The starting design is a 122-residue nanobody that rests against loops and strands of its target, a bacterial DUF4397 domain-containing protein, using all three CDR loops and part of its framework. The structures and binding effects described here all come from computation, and none has been measured.

Target sequence: MKKWMKIMMLAVLPAMVLTSCDDDDDDMTVIENANVLVVHASPDAPGVDLLVDDEKVNSAALTYPNNTGYLEVPAGRRNIKVNAAGTNTSVINANLDLERNMNYSVFAINTLSNIEPLVLMDDLSAPASGNAHVRFVHLSPDAPAVDIAVTGGPVLFSSSEFKDATPFTPVPTGSYDLEVRLAGTETVVLAVPNVQLASGRIYTVFARGFVSPPADNTNSLGAEIITNR

Starting nanobody: QVQLQESGGGLVQPGGSLRLSCAASGFSIDEYLMSWVRQAPGEGREWVSYILVDDGSTYYARSVKGRFTIARDNVKNTLYLLMDSLKSDDTAVYYCARLDAAPGRGGLEVHWGQGTQVTVSS

The predicted pose of the binder on its target:
């Protein structure tokens, strides 16, 4: 990380000393950070290694459908590579513009042959008391558009197509039986029972896997729940 | 036995129109959720349209809405896809599909036809 340590901010900023109180996280180091949650959502891709500016940032391979938790990454334009684990073969190679103090989710999505990143900015503002925040992301590459509903209750998110992501939405705390329905219908294509939403927590629910898995692939349609905060 | 046989594909210029047909046998198409799905070369399957059992309401993917129309003829037991304003991005094999939902187990079971090739090329 020697390149991150060499910032010559000292020469530039005699006047910045007058700006004040060194604000919270901004001051003492050279480069401000963003937070990046990486999610393996590609149901036929191998386990992967994650590289930021060609430096590996994971210790164990990230496997479908797991995530890294939020990693601190230097802000600015960053090269993100997703490599087949233990190799130099990049299945994703993208440059991302990461704003300081912002939170991002980066999903590796689609089939391996069409693998691509989906980058979301995560609003982690605290929910009001008695609520959680929930968003839905449709990452099943061969599924139709879906609605997300409470079993026997309201539709929470409607008409999500592959690669759609909803905003985070307040939902009262509690235990929910959720359903993924074919959009505009009562036809349930996936039951997601016993979803626990705790007050003050922030969640991403995503659909993933194949409606019709290719031969020798067992990653069928399902859902994952990430606690963002 | 469920059988689905598509026809009506072919080569068409951009801006042209085609009508696909899917003759069904072994079941009545008005009793099941019927759909069209397409697969472009080297791509995954994309759900194009479906028509509901109860009220015949239709759904269209955003990529085709306003250009494509699904219809069924219960007397002929035939599903149709009318495609207008065709674009090169519509080039694909088009499959007729019957969807069987399994609410108690979750999941979607799909019975596929043979497919018909649509090629939009100038």
């Amino acid at each position: 990380m020697k390149k991150w340590m060499k910032i010559m901010m000292l020469a530039v900023l005699p006047a910045m000393v007058l700006t004040s109180c060194d604000d919270d996280d901004d001051d003492m180091t050279v480069i401000e950070n963003a937070n990046v949650l990486v999610v393996h959502a590609s149901p036929d891709a191998p386990g992967v290694d994650l590289l930021v500016d060609d430096e590996k940032v994971n210790s164990a391979a990230l496997t479908y459908p797991n995530n890294t938790g939020y990693l601190e990454v230097p802000a600015g334009r960053r090269n993100i590579k997703v490599n087949a684990a233990g190799t130099n073969t990049s299945v994703i190679n993208a440059n991302l513009d990461l704003e300081r103090n912002m939170n991002y989710s980066v999903f590796a999505i689609n089939t391996l042959s069409n693998i691509e990143p989906l980058v979301l900015m995560d609003d982690l503002s605290a929910p009001a008391s008695g609520n959680a925040h929930v968003r839905f992301v449709h990452l099943s590459p061969d599924a139709p558009a879906v609605d997300i509903a409470v079993t026997g209750g309201p539709v929470l998110f409607s008409s999500s197509e592959f690669k759609d992501a909803t905003p985070f939405t307040p939902v009262p705390t509690g235990s929910y039986d959720l359903e993924v329905r074919l959009a505009g219908t009562e036809t349930v294509v996936l039951a997601v029972p016993n979803v626990q939403l705790a007050s003050g927590r922030i969640y991403t629910v995503f659909a993933r896997g194949f409606v019709s898995p290719p031969a020798d692939n067992t990653n069928s349609l399902g859902a994952e729940i990430i606690t963002n905060r | 036995q469920v059988q689905l046989q598509e026809s009506g594909g072919g080569l068409v210029q951009p801006g042209g129109s085609l009508r696909l047909s899917c003759a069904a046998s072994g079941f009545s198409i008005d009793e099941y959720l019927m759909s069209w799905v397409r697969q472009a070369p080297g791509e995954g399957r994309e759900w194009v349209s479906y028509i509901l059992v109860d009220d015949g309401s239709t759904y269209y993917a955003r990529s085709v809405k306003g250009r494509f129309t699904i219809a069924r003829d219960n007397v002929k037991n035939t599903l149709y896809l009318l495609m207008d304003s065709l674009k090169s991005d519509d080039t694909a094999v088009y499959y007729c599909a019957r969807l069987d939902a399994a609410p108690g187990r979750g999941g979607l079971e799909v019975h596929w036809g043979q497919g018909t090739q649509v090629t939009v090329s100038s």

Numbering runs sequentially along each chain, with no antibody scheme. The binder's Leu33, Tyr50 and Leu99 gather around target Leu182. In the framework, Trp47 lies against target Ala143 and Pro144, while Arg62 forms salt bridges with target Glu161 and Asp164. In CDR3, Gly107 makes a backbone hydrogen bond with target Val189, and Leu108 nestles against target Val189 and Val211. Each step mutates the running best, initially this design, and is compared with it.

What happens when CDR3 takes on p.Pro103Val and p.Gly106Leu? The pair is predicted to be damaging. Binder Pro103 has no stable contact beforehand, and Gly106 only grazes target Val189 and Leu190. The variant cannot be placed reliably on the target, so its contacts are unknown. Leucine may crowd the target strand, or the loop may depend on its proline and glycine for shape.

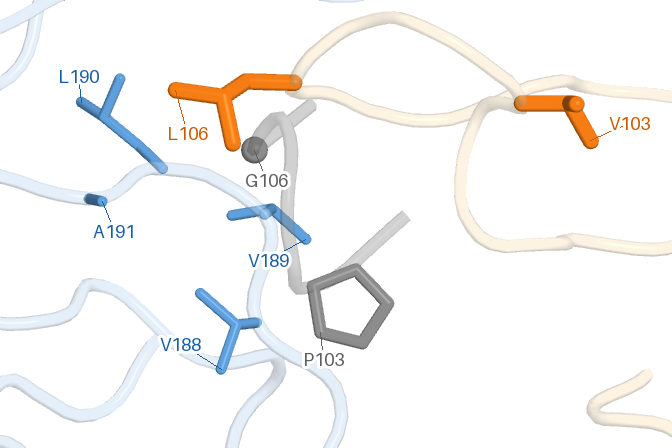
The mutations p.Gly106Leu and p.Pro103Val with target Val188 to Ala191, showing old side chains in gray, new ones in orange and target residues in blue. These views use one predicted model apiece and draw its polar contacts as dashes; the text counts only contacts that most of the models share.

How does p.Leu52Tyr fare together with p.Leu108Thr? The predicted effect is negative, and the starting design stays. Binder Leu52, in CDR2, originally leans on target Thr185, while Leu108 covers target Val189 and Val211. No dependable binding arrangement emerges for the variant. Tyrosine could be too bulky for its spot, or threonine too short and polar for the valines.

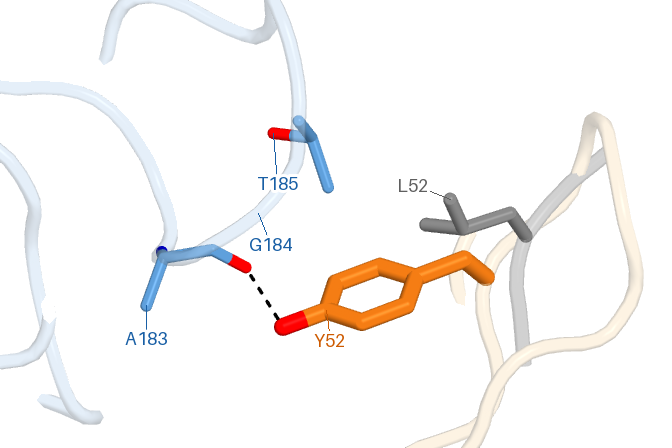
Binder p.Leu52Tyr beside target Ala183, Gly184 and Thr185.

What do p.Ala102Leu and p.Arg105Gly do to CDR3? They are predicted to be advantageous, and both enter the running best. Binder position 102 makes no lasting contact as either residue. Arg105 makes none either, but Gly105 forms a backbone-to-backbone hydrogen bond with target Ala191. Glycine's flexibility plausibly lets the loop settle along the target strand, although an indirect contribution from Leu102 cannot be excluded.

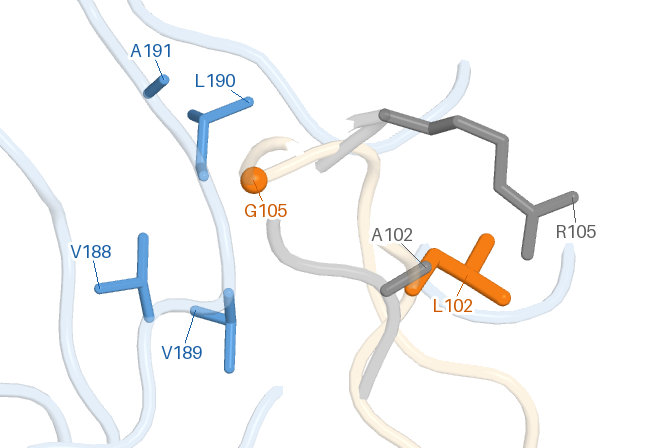
Binder p.Arg105Gly and p.Ala102Leu with target Val188 to Ala191, the old binder overlaid on the new pose.

What follows from p.Gly105Val alone? It is predicted to be damaging, so glycine stays. The binder's backbone hydrogen bond to target Ala191 is present with either residue, leaving the result unexplained by contacts. One possibility is that valine, which branches close to the backbone, strains a loop shape that glycine adopts easily.

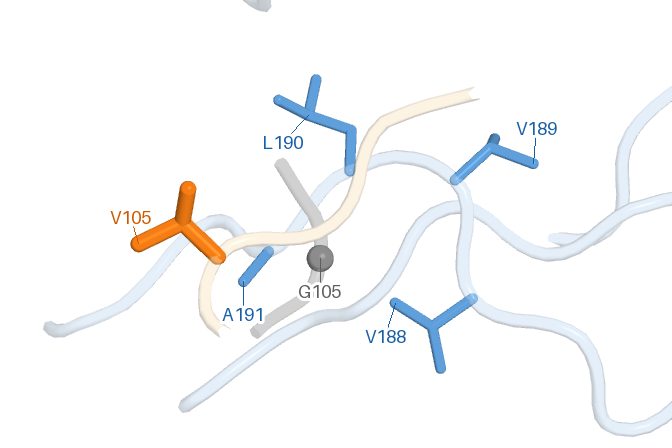
Binder p.Gly105Val alongside target Val188 to Ala191.

How do p.Tyr50Arg and p.Gly104Pro work out? Their predicted effect is negative. Binder Arg50 retains tyrosine's hydrogen bond to the backbone of target Ala183 but loses its contact with Thr185. Pro104 gives up glycine's faint touch on target Ala191, and the neighboring Gly105 loses its hydrogen bond there, though Leu108 gains contact with target Leu182. The missing aromatic ring, a loop stiffened by proline, or both could be responsible.

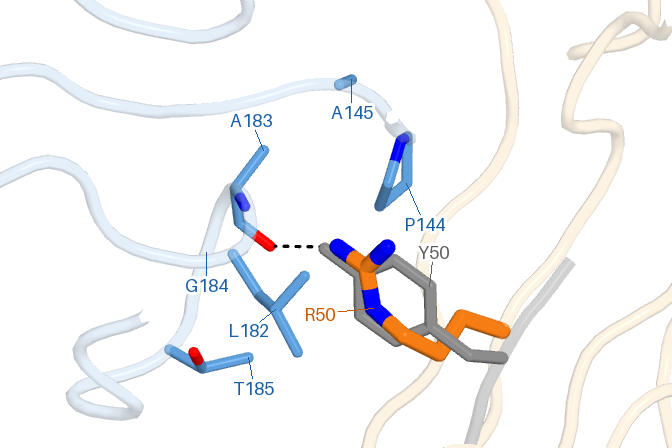
Binder p.Tyr50Arg among target Pro144, Ala145 and Leu182 to Thr185.

What if p.Tyr50Arg comes with p.Leu33Tyr instead? This combination is predicted to be severely damaging. In the running best, Leu33 of CDR1 brushes target Leu182 and Thr187, and Tyr50 engages target Ala183 and Thr185. The variant's position on the target is too uncertain to assign contacts. Adding bulk and a charge around the same hydrophobic leucine may disrupt the fit, but neither mutation is tested alone.

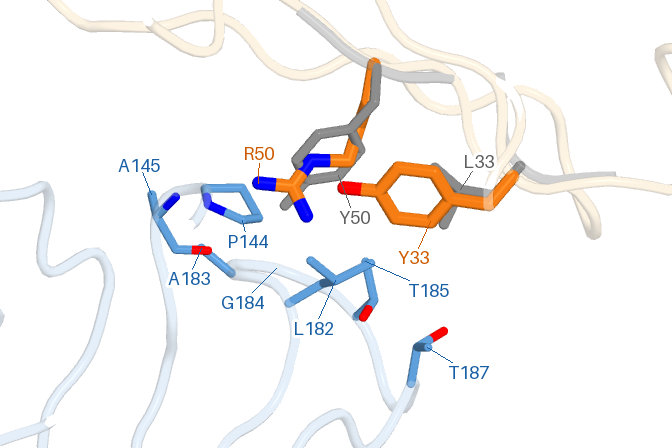
Binder p.Tyr50Arg and p.Leu33Tyr, overlaid on the earlier pose, with target Pro144, Ala145, Leu182 to Thr185 and Thr187.

How does CDR3 respond to p.Gly107Val? The predicted effect is negative, and the glycine is retained. Binder Gly107 hydrogen-bonds to the backbone of target Val189, whereas Val107 holds no consistent contact. The bond between binder Gly105 and target Ala191 disappears too, suggesting that a branched side chain here pulls a whole stretch of the loop out of line with the strand.

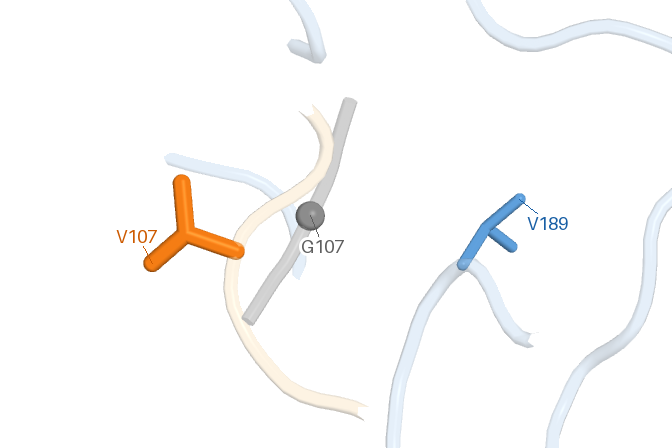
Binder p.Gly107Val next to target Val189.

What comes of combining p.Ala101Arg with p.Gly105Ala? Together they are predicted to be damaging. Binder Arg101 lies against target Thr187, where alanine only skims Thr187 and Val188. Ala105, however, loses the backbone bond to target Ala191 and merely brushes that residue and Leu190. The lost bond may outweigh the added contact, which would agree with the preference for glycine over valine at this position.

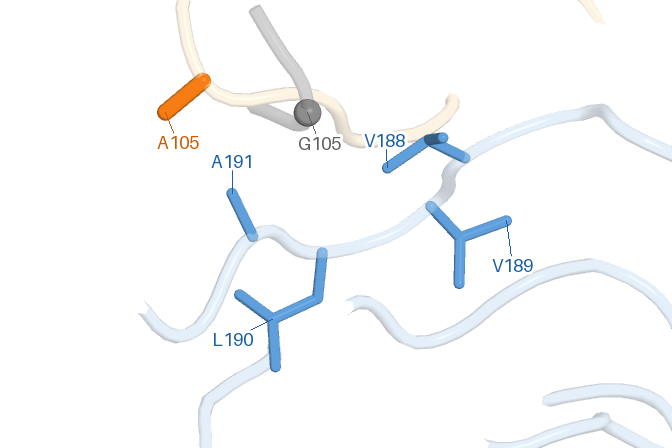
Binder p.Gly105Ala with target Val188 to Ala191.

What does p.Leu52Thr do in CDR2? It is predicted to be advantageous and joins the running best. Binder Thr52 touches target Thr185 more lightly than leucine does, while binder Tyr59 gains a hydrogen bond to target Glu161. A smaller, more polar residue may suit this polar spot and let CDR2 settle differently, even with less direct contact.

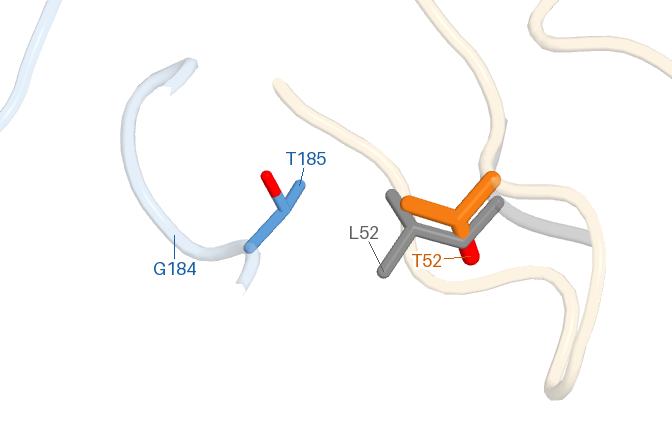
Binder p.Leu52Thr near target Gly184 and Thr185.

Where do p.Tyr59His and p.Leu108Ile leave the design? They are predicted to be tolerated, with no clear change, and are not carried forward. Binder His59 rests on target Gly184, replacing tyrosine's contacts with Ala145 and Ala183 and its hydrogen bond to Glu161. Binder Ile108 loses target Pro144 but still covers Val189 and Val211, so a similar hydrophobic side chain seems sufficient there.

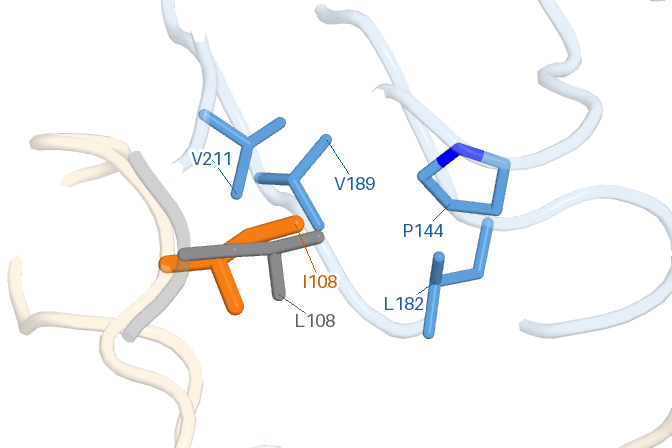
Binder p.Leu108Ile amid target Pro144, Leu182, Val189 and Val211.

What about p.Gly104Met with p.Gly105Phe? The predicted effect is strongly negative. Binder Met104 loses glycine's slight contact with target Ala191, and Phe105 trades the backbone hydrogen bond for a glancing touch on target Leu190 and Ala191. Binder Tyr59 also loses its bond to target Glu161. Large side chains in place of adjacent glycines probably keep the loop from turning snugly against the strand.

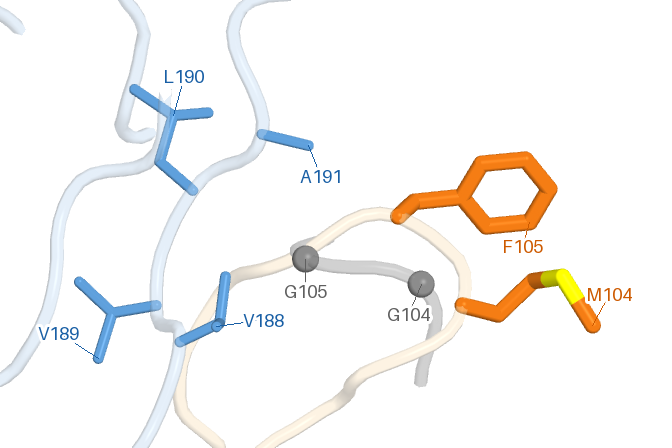
Binder p.Gly105Phe and p.Gly104Met with target Val188 to Ala191.

How does p.Leu33Phe fare in CDR1? It is predicted to be damaging. Binder Phe33 keeps leucine's contact with target Leu182 and adds Thr187. Elsewhere, binder Leu99 comes away from target Leu182, and Tyr59 loses its hydrogen bond to target Glu161. The phenyl ring may be making room for itself at the expense of other contacts.

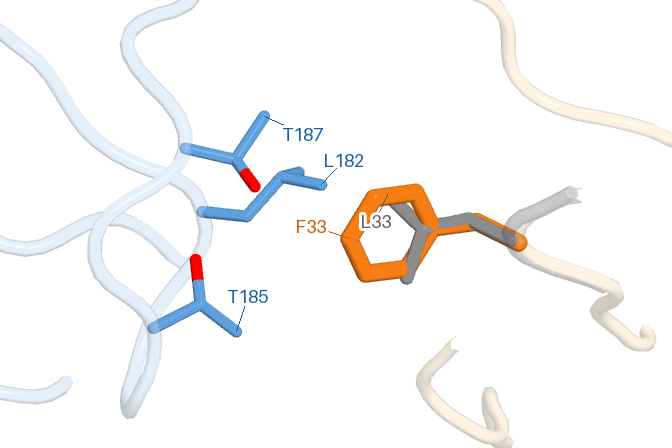
Binder p.Leu33Phe facing target Leu182, Thr185 and Thr187.

And what of p.Leu33His with p.Ala101Pro? The predicted effect is positive, so both pass into the running best. Binder His33 maintains contact with target Leu182 and also meets Thr187, forming a hydrogen bond with it. Pro101 sits against that same threonine, which alanine only skims, while binder Tyr59 loses contact with target Ala183. Histidine's compact, polar ring seems suited to a site shared by a leucine and a hydroxyl group, but proline may also help by steadying CDR3.

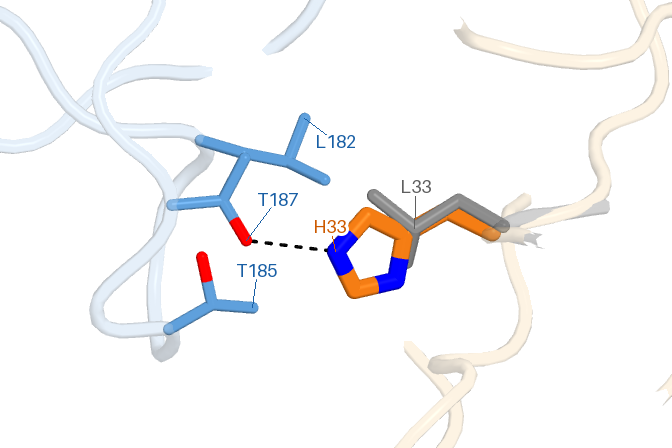
Binder p.Leu33His facing target Leu182, Thr185 and Thr187.

What difference does p.Tyr59Arg make? It is predicted to be tolerated but brings no clear gain, so tyrosine stays. In the running best, Tyr59 now lies against target Gly184 and hydrogen-bonds to its backbone. Arg59 only grazes target Ala183 and Gly184, while binder Thr52 makes firmer contact with target Thr185, perhaps compensating.

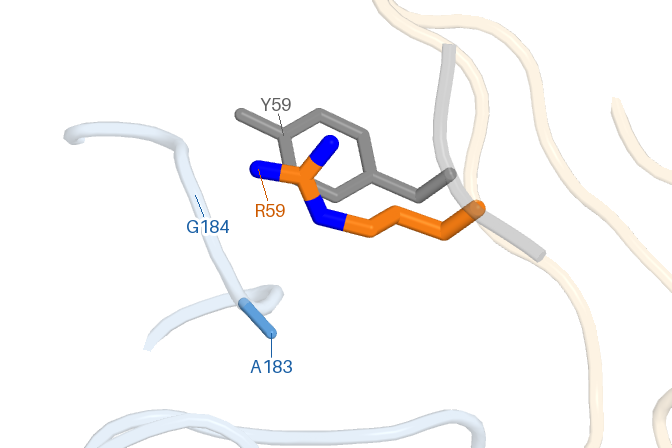
Binder p.Tyr59Arg by target Ala183 and Gly184.

What happens when p.His33Phe accompanies p.Tyr59Arg? The pair is predicted to be damaging. Binder Phe33 still contacts target Leu182 and Thr187 but cannot supply histidine's hydrogen bond. Arg59 exchanges tyrosine's hold on target Gly184 for contact with Ala183 and a hydrogen bond to Ser159. Since the arginine alone changes little, losing histidine is the likelier cause.

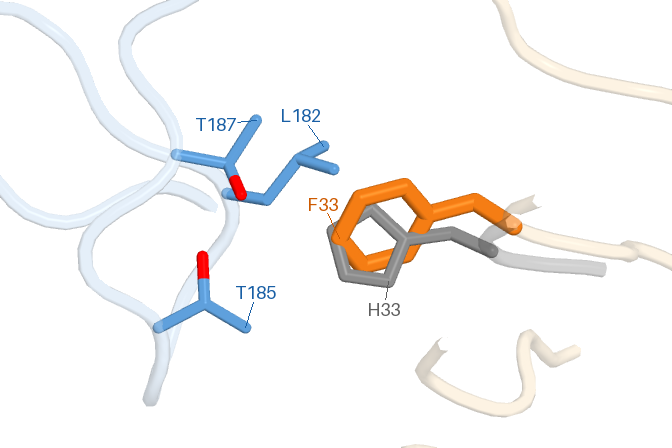
Binder p.His33Phe with target Leu182, Thr185 and Thr187.

How does p.His33Phe do alongside p.Gly106Val? The predicted effect is strongly negative, and neither is kept. Binder Phe33 contacts target Leu182, Thr185 and Thr187 without the hydrogen bond, and Val106, like glycine, only brushes target Val189. Binder Tyr50 loses contact with target Leu182 as Tyr59 regains target Ala183. These shifts do not readily explain so large a drop, and strain in CDR3 may add to it.

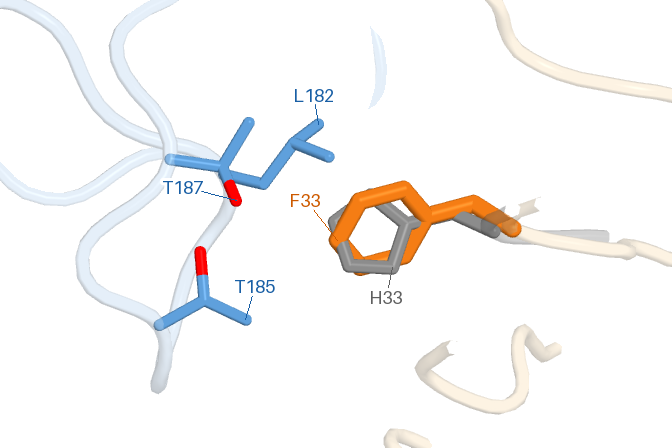
Target Leu182, Thr185 and Thr187 around binder p.His33Phe.

The best design overall carries p.Leu33His, p.Leu52Thr, p.Ala101Pro, p.Ala102Leu and p.Arg105Gly. Their combined predicted effect relative to the start is strongly positive, and the interface is modelled with confidence.

Final nanobody: QVQLQESGGGLVQPGGSLRLSCAASGFSIDEYHMSWVRQAPGEGREWVSYITVDDGSTYYARSVKGRFTIARDNVKNTLYLLMDSLKSDDTAVYYCARLDPLPGGGGLEVHWGQGTQVTVSS

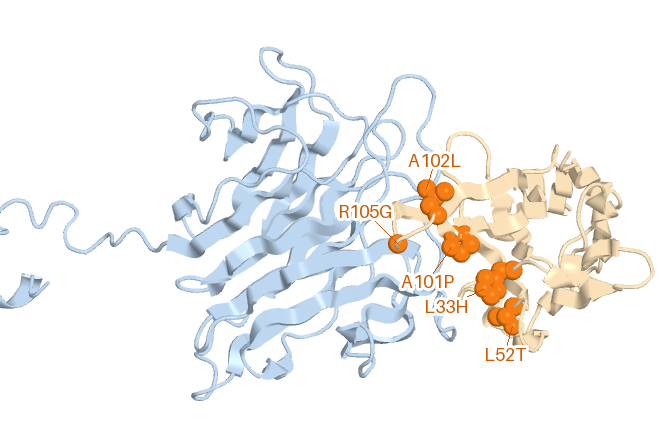
The whole final complex, with the target in pale blue, the binder in pale orange and side chains that differ from the start as orange spheres.

For this target, the predictions favor a CDR3 that pairs backbone to backbone with the target strand, through binder Gly105 to target Ala191 and binder Gly107 to target Val189. They also favor hydrophobic cover, with binder Tyr50 and Leu99 on target Leu182, and leucine or perhaps isoleucine at binder position 108 on target Val189 and Val211. Target Thr187 is best served by the binder's hydrogen-bonding His33 together with Pro101, and threonine is preferred to leucine at binder position 52.

The framework also carries the modelled interface, through Trp47 against target Asp142 to Pro144 and the positively charged Arg62 against target Glu161 and Asp164, though neither is varied here. Binder position 59 is more forgiving, accepting arginine and apparently histidine. The predictions argue against phenylalanine at binder position 33 and valine at 105 or 107. On the less direct evidence of paired mutations, they also discourage arginine at 50, threonine at 108 and other replacements within the binder's run of glycines from 104 to 107.